Mutating a nanobody against a Lactobacillus helix-turn-helix protein

The target is a helix-turn-helix domain-containing protein from Lactobacillus: MPIEERLEKTQKEIESEIRIAMLEKDTTQSQLAEDLNLSKNVVSEAVRGYNTPRAKKARKKIRRWLGMEESNE

The starting nanobody, numbered sequentially rather than by an antibody scheme: QVQLVESGGGLVQAGGSLRLSCAASGIDLDDLYSAWYRQDPGKQRALVARIYDESTITYDDSVKGRFTISRDNAKNTVHLQMNSLKPEDTAVYYCNAIDLDKQKMYWGQGTQVTVSS

The two are predicted to dock like this:
Amino acid sequence: MPIEERLEKTQKEIESEIRIAMLEKDTTQSQLAEDLNLSKNVVSEAVRGYNTPRAKKARKKIRRWLGMEESNE
Amino acid sequence: QVQLVESGGGLVQAGGSLRLSCAASGIDLDDLYSAWYRQDPGKQRALVARIYDESTITYDDSVKGRFTISRDNAKNTVHLQMNSLKPEDTAVYYCNAIDLDKQKMYWGQGTQVTVSS
């Protein structure tokens, strides 16, 4: 993908987008953990933009729950 | 005390243009996310455009190519240039600033945009 490099997301951008969406929905990481049946640690990793398989899987659930567009991860 | 004041709304013919402005006081918009949202009757506010800096800008798909968000840090203002306006763009438009360190959103009072056919 020769053009995709220009739009690469960083961990900070991933975190900012999710935290903004959480503010829009008036929710917290603890509430997300409860609503999605995820551990608080996994939610924290997902929100912080970690690239582990479990963080990516959880982040997909969180983004869908928050009504966010699909990520280019 | 934080205050966001919108201006530039009004009545315009389809195909016309408007420029919305939002003046911030009590908060410095530099290094914050700033945005414009719209609200239709009976619906939640929806993102139109958001800016952090010149390389970090998001647009709703329905306005891409027609609207441009910009921020003037020296004047502490954020703007929305709205071109090729359609009746579907009719809504109340709200200025928004987001301080992620404090996890707080600030809102203006809104400005009406009405696009007549």

Every structure and binding effect described here is a computed prediction, not a measurement.

Step 1. The incumbent, or best design so far, is the starting nanobody. Its Y33 in CDR1 rests against target S16 and I20, and T56 in CDR2 grazes target E13. L100 in CDR3 lies against target S16 and R19 and makes a backbone hydrogen bond to R19. What does Y33H+T56P+L100E do?

Result: Predicted affinity falls, and the incumbent stays. The variant cannot be placed reliably on the target. Glutamate might seem a natural partner for R19, but it may sacrifice the nonpolar contact leucine supplies. Any of the three mutations could be responsible.

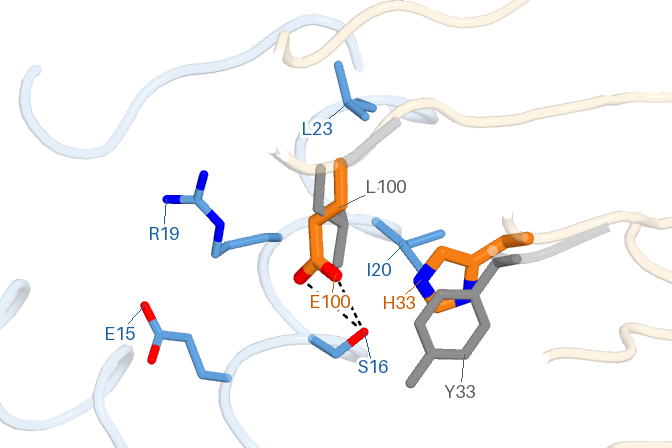
L100E and Y33H near target S16, R19 and I20, with old side chains gray, new ones orange and target residues blue. Dashes in these pictures mark polar contacts in a single prediction; the discussion ignores those that don't recur across predictions.

Step 2. Binder K104 in CDR3 only brushes target L23. How does K104R compare?

Result: Predicted affinity is about the same, and the mutation is not kept. Arginine brushes L23 too, and exchanging positive side chains at the margin probably alters little.

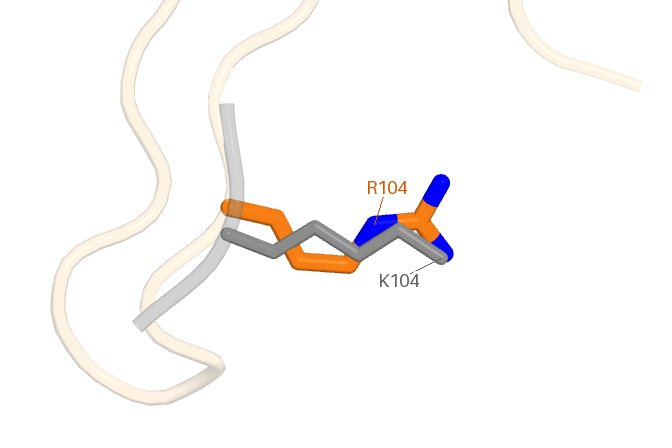
K104R, with no target residue near enough to draw.

Step 3. Binder Y33 covers target S16 and I20, L100 meets S16 and R19, and M105 in CDR3 lies against L23 and E24. What follows from Y33I+L100F+M105S?

Result: The modelled interface deteriorates, leaving the incumbent in place. No dependable binding geometry emerges. Two replacements remain hydrophobic but change shape, while serine shortens the third side chain, so a poorer fit is plausible.

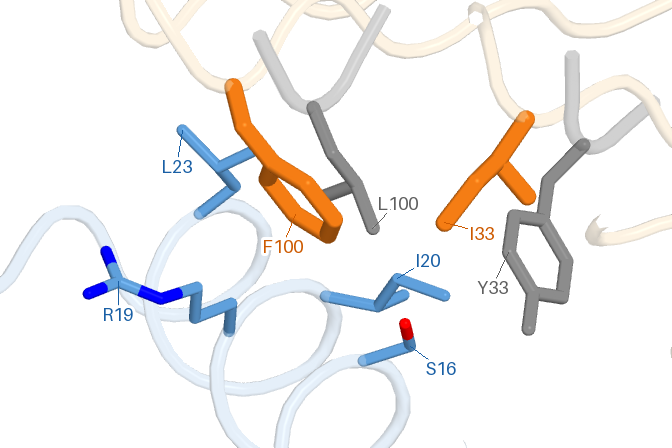
L100F and Y33I beside target S16, R19, I20 and L23.

Step 4. Binder R50 in CDR2 touches target I20 and forms a salt bridge with E24. T56 skims target E13, and M105 contacts L23 and E24. How does R50V+T56K+M105Y fare?

Result: It is inferior by the score and is dropped. Its position on the target is uncertain. Valine cannot form the salt bridge and tyrosine may crowd the methionine site, but these effects are not separated.

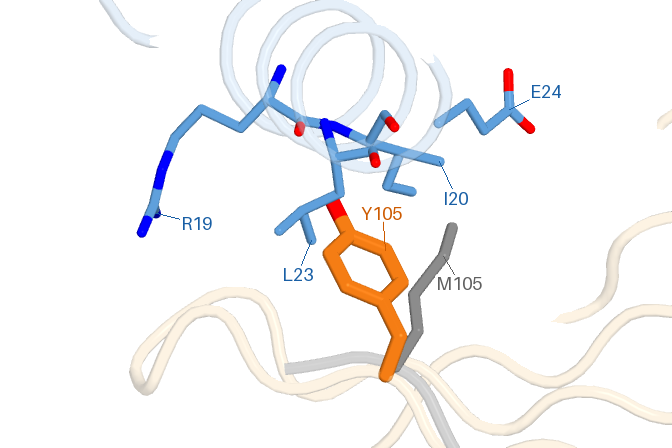
M105Y, with the variant overlaid on the earlier design's pose, near target R19, I20, L23 and E24.

Step 5. The ring of binder Y33 sits against target S16 and I20. What happens with Y33A alone?

Result: The mutation is predicted to impair binding and is discarded. The model finds no convincing placement, suggesting that this incumbent relies on the surface the ring covers.

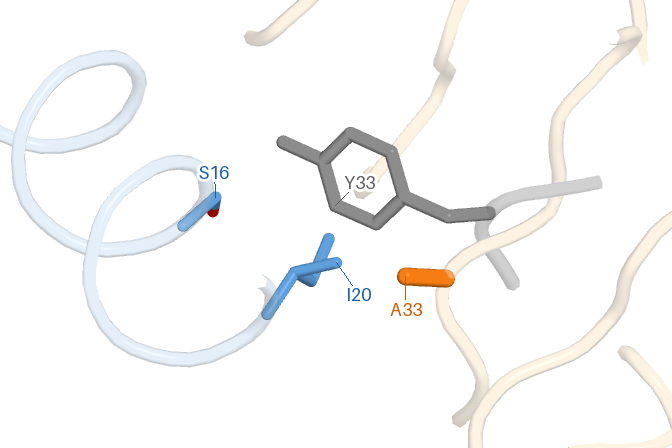
Y33A opposite target S16 and I20.

Step 6. Binder M105 reaches target L23 and E24. What is the effect of M105N?

Result: Predicted affinity falls, so methionine stays. The complex is too uncertain to assign contacts. Short, polar asparagine is probably a poor substitute for a flexible, nonpolar chain lying against leucine.

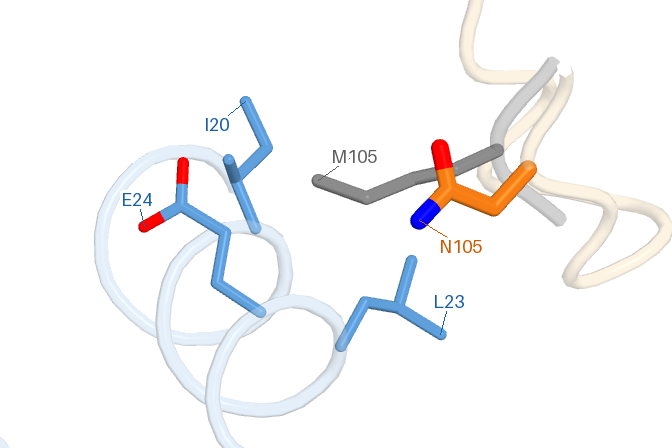
M105N near target I20, L23 and E24.

Step 7. Binder L100 nestles against target S16 and R19, with its backbone bonded to R19. What does L100R do?

Result: The modelled interface deteriorates, and leucine is retained. No trustworthy pose is found. Arginine could be repelled by R19, but the opposite charge appeared in the losing variant of step 1, so loss of leucine's fit may be the more general explanation.

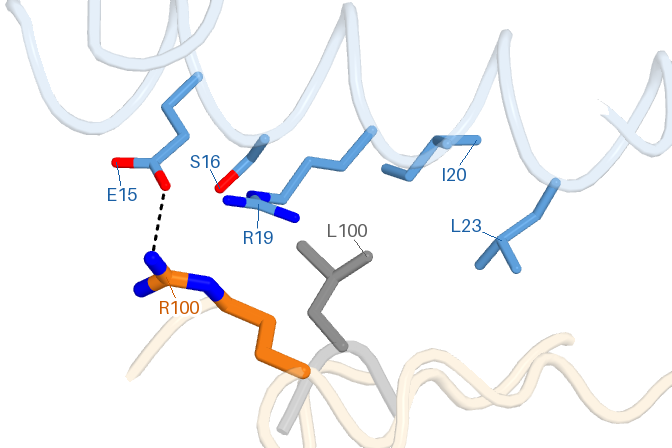
L100R among target E15, S16, R19, I20 and L23.

Step 8. Binder Y33 still contacts target S16 and I20. How does Y33H fare by itself?

Result: It is inferior by the score and is set aside. The binding geometry is unresolved. Histidine's smaller, more polar ring apparently cannot replace tyrosine in this incumbent.

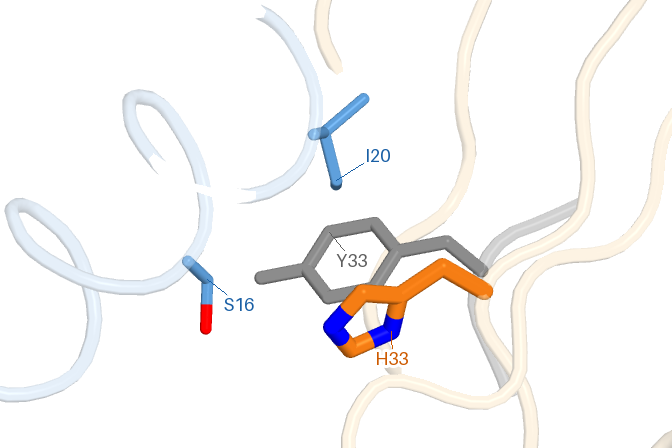
Y33H facing target S16 and I20.

Step 9. Binder Y52 and D53 in CDR2 make no lasting contact with the target, while I98 in CDR3 rests on target I20. What comes of Y52S+D53P+I98V?

Result: Predicted affinity rises, and this variant becomes the incumbent. V98 keeps the I20 contact. S52 and P53 do not engage the target consistently, but neighbouring binder E54 gains a salt bridge to target K12. Removing a bulky ring and adding a rigid proline may reposition CDR2, although no single mutation can be credited.

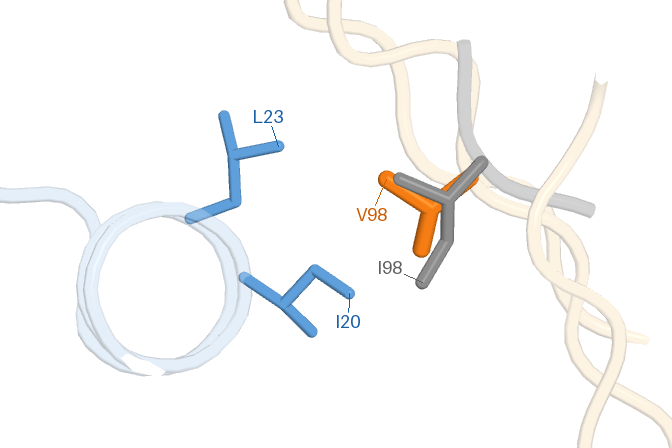
I98V near target I20 and L23.

Step 10. Binder L100 now touches target I20 as well as S16 and R19, and keeps its backbone hydrogen bond. What does L100N do?

Result: Predicted affinity falls sharply, and the incumbent stands. The model cannot settle on a complex. Asparagine is close to leucine in size and can offer the same backbone bond, so nonpolar character probably matters here.

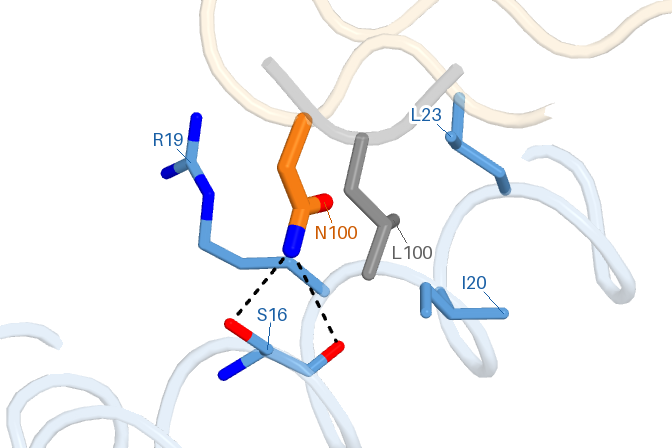
L100N beside target S16, R19, I20 and L23.

Step 11. In binder CDR2, E54 pairs with target K12, S55 has no regular partner, and T56 grazes target E13. How does E54D+S55G+T56R compare?

Result: The score is essentially level, and the mutations are not adopted. D54 loses the K12 salt bridge, and G55 makes no consistent contact. R56 lies against target K9 and E13, forming a salt bridge with E13 but bringing its positive charge close to that of K9. The gains and losses may cancel.

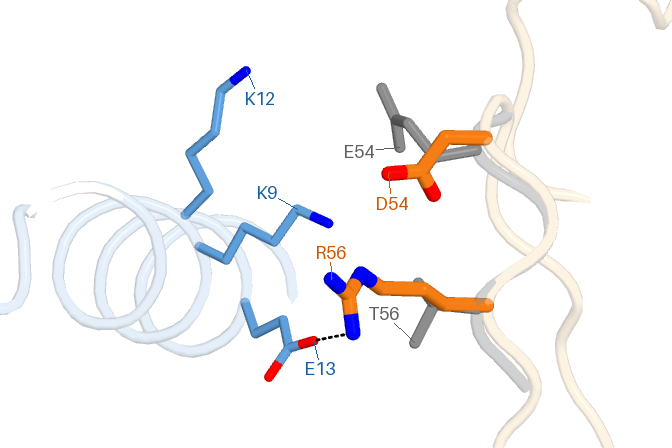
T56R and E54D near target K9, K12 and E13.

Step 12. Binder E54 pairs with target K12, L100 contacts S16, R19 and I20, and M105 now leans on E24. What follows from E54R+L100Y+M105L?

Result: The combination is predicted to impair binding severely and is rejected. It yields no credible pose. Arginine could repel K12, while tyrosine and branched leucine may fit the two CDR3 sites poorly. Their shares of the loss are unknown.

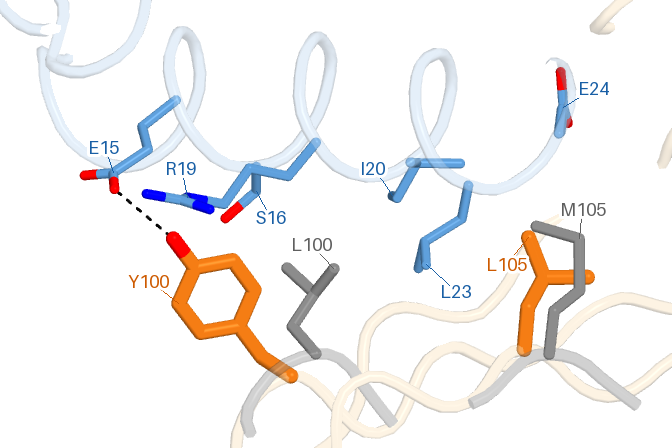
L100Y and M105L near target S16, R19, I20, L23 and E24.

Step 13. Binder D31 in CDR1 has no persistent target contact, E54 bridges to target K12, and Q103 in CDR3 lightly touches target R19 and L23. What does D31G+E54Q+Q103N do?

Result: The modelled interface improves, and all three mutations enter the incumbent. Neither G31 nor Q54 holds a regular contact, and N103 remains peripheral. The K12 salt bridge disappears, so it is dispensable here, while binder Y33 gains a hydrogen bond to target S16. The loops may have shifted, but the contacts do not reveal which mutation helps.

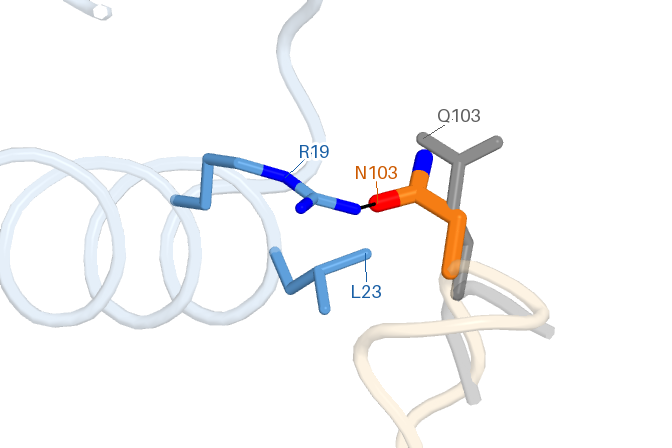
Q103N beside target R19 and L23.

Step 14. Binder Y33 now hydrogen-bonds to target S16 while resting against S16 and I20. L100 contacts target S16, R19 and I20, and M105 contacts L23 and E24. How does Y33F+L100S+M105A fare?

Result: It is far inferior by the score, so the incumbent remains. No reliable complex is predicted. Phenylalanine lacks the bonding hydroxyl, but shrinking both CDR3 side chains is a likely cause, since each position has already suffered from a single substitution.

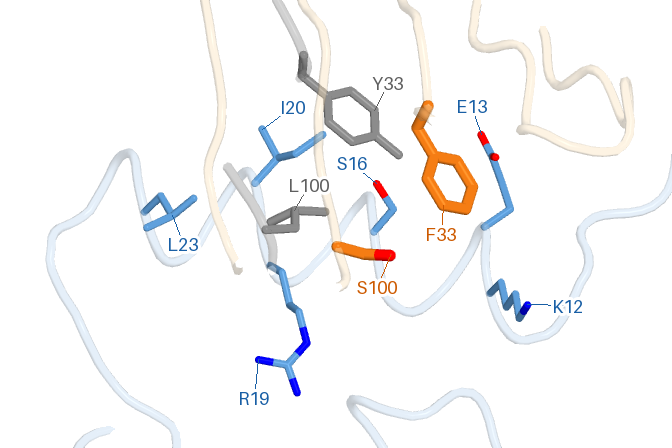
L100S and Y33F near target S16, R19, I20 and L23.

Step 15. Binder Y33 retains its S16 hydrogen bond and I20 contact on the target, while S34 in CDR1 and T56 have no stable partners. What is the effect of Y33H+S34T+T56S?

Result: Predicted affinity hardly moves, and the variant is not carried forward. H33 keeps only the I20 contact, T34 stays unengaged, and S56 skims target E13. Binder R50 regains its salt bridge to target E24, perhaps compensating. Unlike in step 8, histidine is tolerated, owing either to its companion mutations or to the changed incumbent.

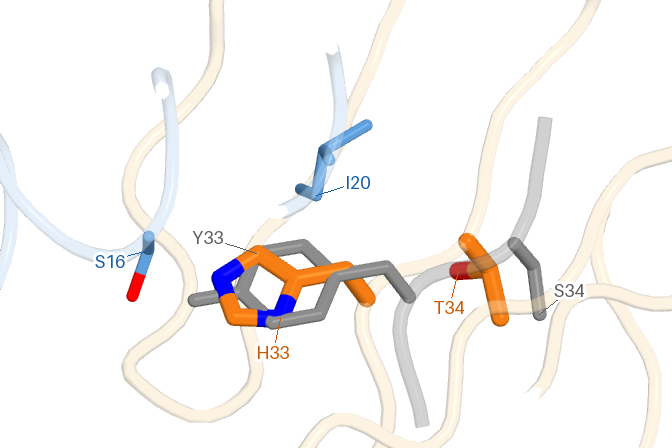
Y33H and S34T near target S16 and I20.

Step 16. Binder K102 in CDR3 makes no sustained contact with the target. What does K102R do?

Result: The modelled interface is no better or worse to speak of, and lysine stays. Arginine finds no partner either, as might be expected for a conservative swap away from the contact surface.

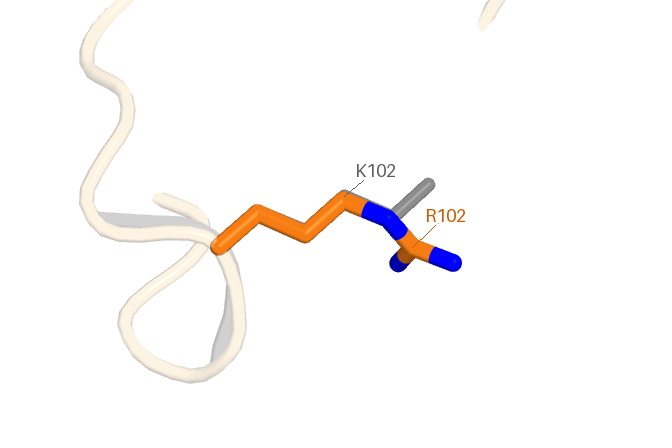
K102R, with no target residue within drawing range.

Step 17. Binder Y33 lies against target S16 and I20 and hydrogen-bonds to S16. What does Y33A do in the present incumbent?

Result: It is predicted to improve binding and is kept. A33 only grazes I20, but binder P53 now rests on target S16, and Q54 meets target K12 and E13. Removing the ring seems to let the altered CDR2 approach the helix. In step 5 the same mutation lowered predicted affinity, perhaps because the original loop could not take over.

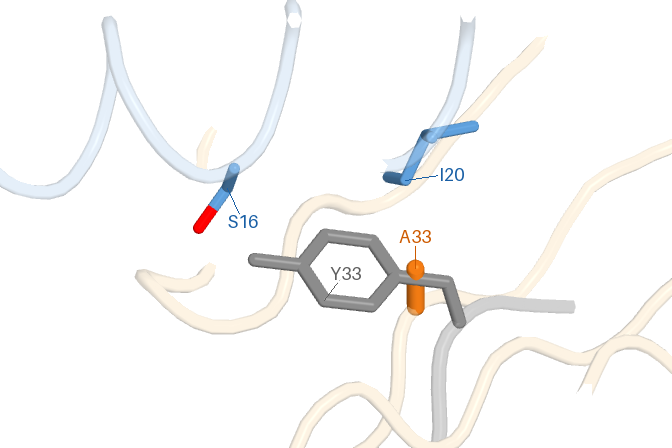
Y33A opposite target S16 and I20.

The best design overall carries D31G+Y33A+Y52S+D53P+E54Q+I98V+Q103N. It is far superior to the start by the score, although confidence in its modelled interface is only moderate.

Its sequence is: QVQLVESGGGLVQAGGSLRLSCAASGIDLDGLASAWYRQDPGKQRALVARISPQSTITYDDSVKGRFTISRDNAKNTVHLQMNSLKPEDTAVYYCNAVDLDKNKMYWGQGTQVTVSS

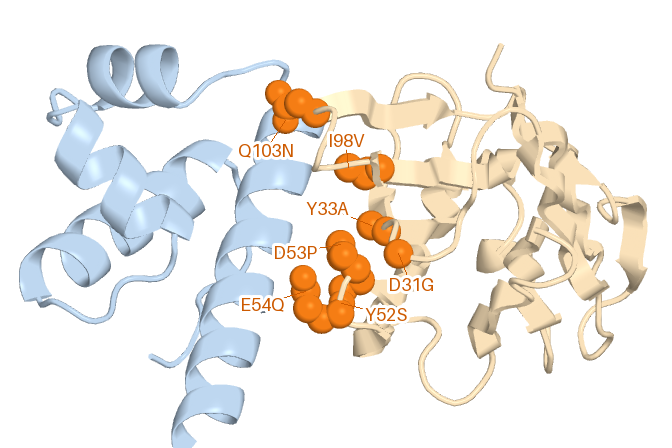
The whole final complex, with the target pale blue, the binder pale orange and side chains that differ from the start shown as orange spheres.

On this helical target surface, the predictions favor nonpolar CDR3 side chains against S16, R19, I20 and L23. Binder L100 lies against target S16 and R19, with a backbone bond to R19, while M105 covers L23 and E24, and valine suffices at binder position 98 against I20. Every variant replacing L100 or M105 has lower predicted affinity, though only L100R, L100N and M105N isolate the effect. Charged or polar replacements are best avoided there, and other nonpolar ones have no support.

Polar partners complete the modelled interface. Target E24 takes a salt bridge from binder R50 and a hydrogen bond from framework Y37, although neither is tested alone. In CDR2, small hydroxyl side chains, S52 and T56, hydrogen-bond to target E13. Binder P53 rests against target S16, while neutral Q54 hydrogen-bonds to S16 and touches K12 and E13.

The predictions favor tyrosine at binder position 33 in the starting design, but alanine once the surrounding loops have changed, so the ring should not be removed without other contacts to replace it. They show no clear gain from exchanging lysine for arginine at peripheral binder positions 102 and 104, or from the variant that pairs an arginine with target E13 close to K9.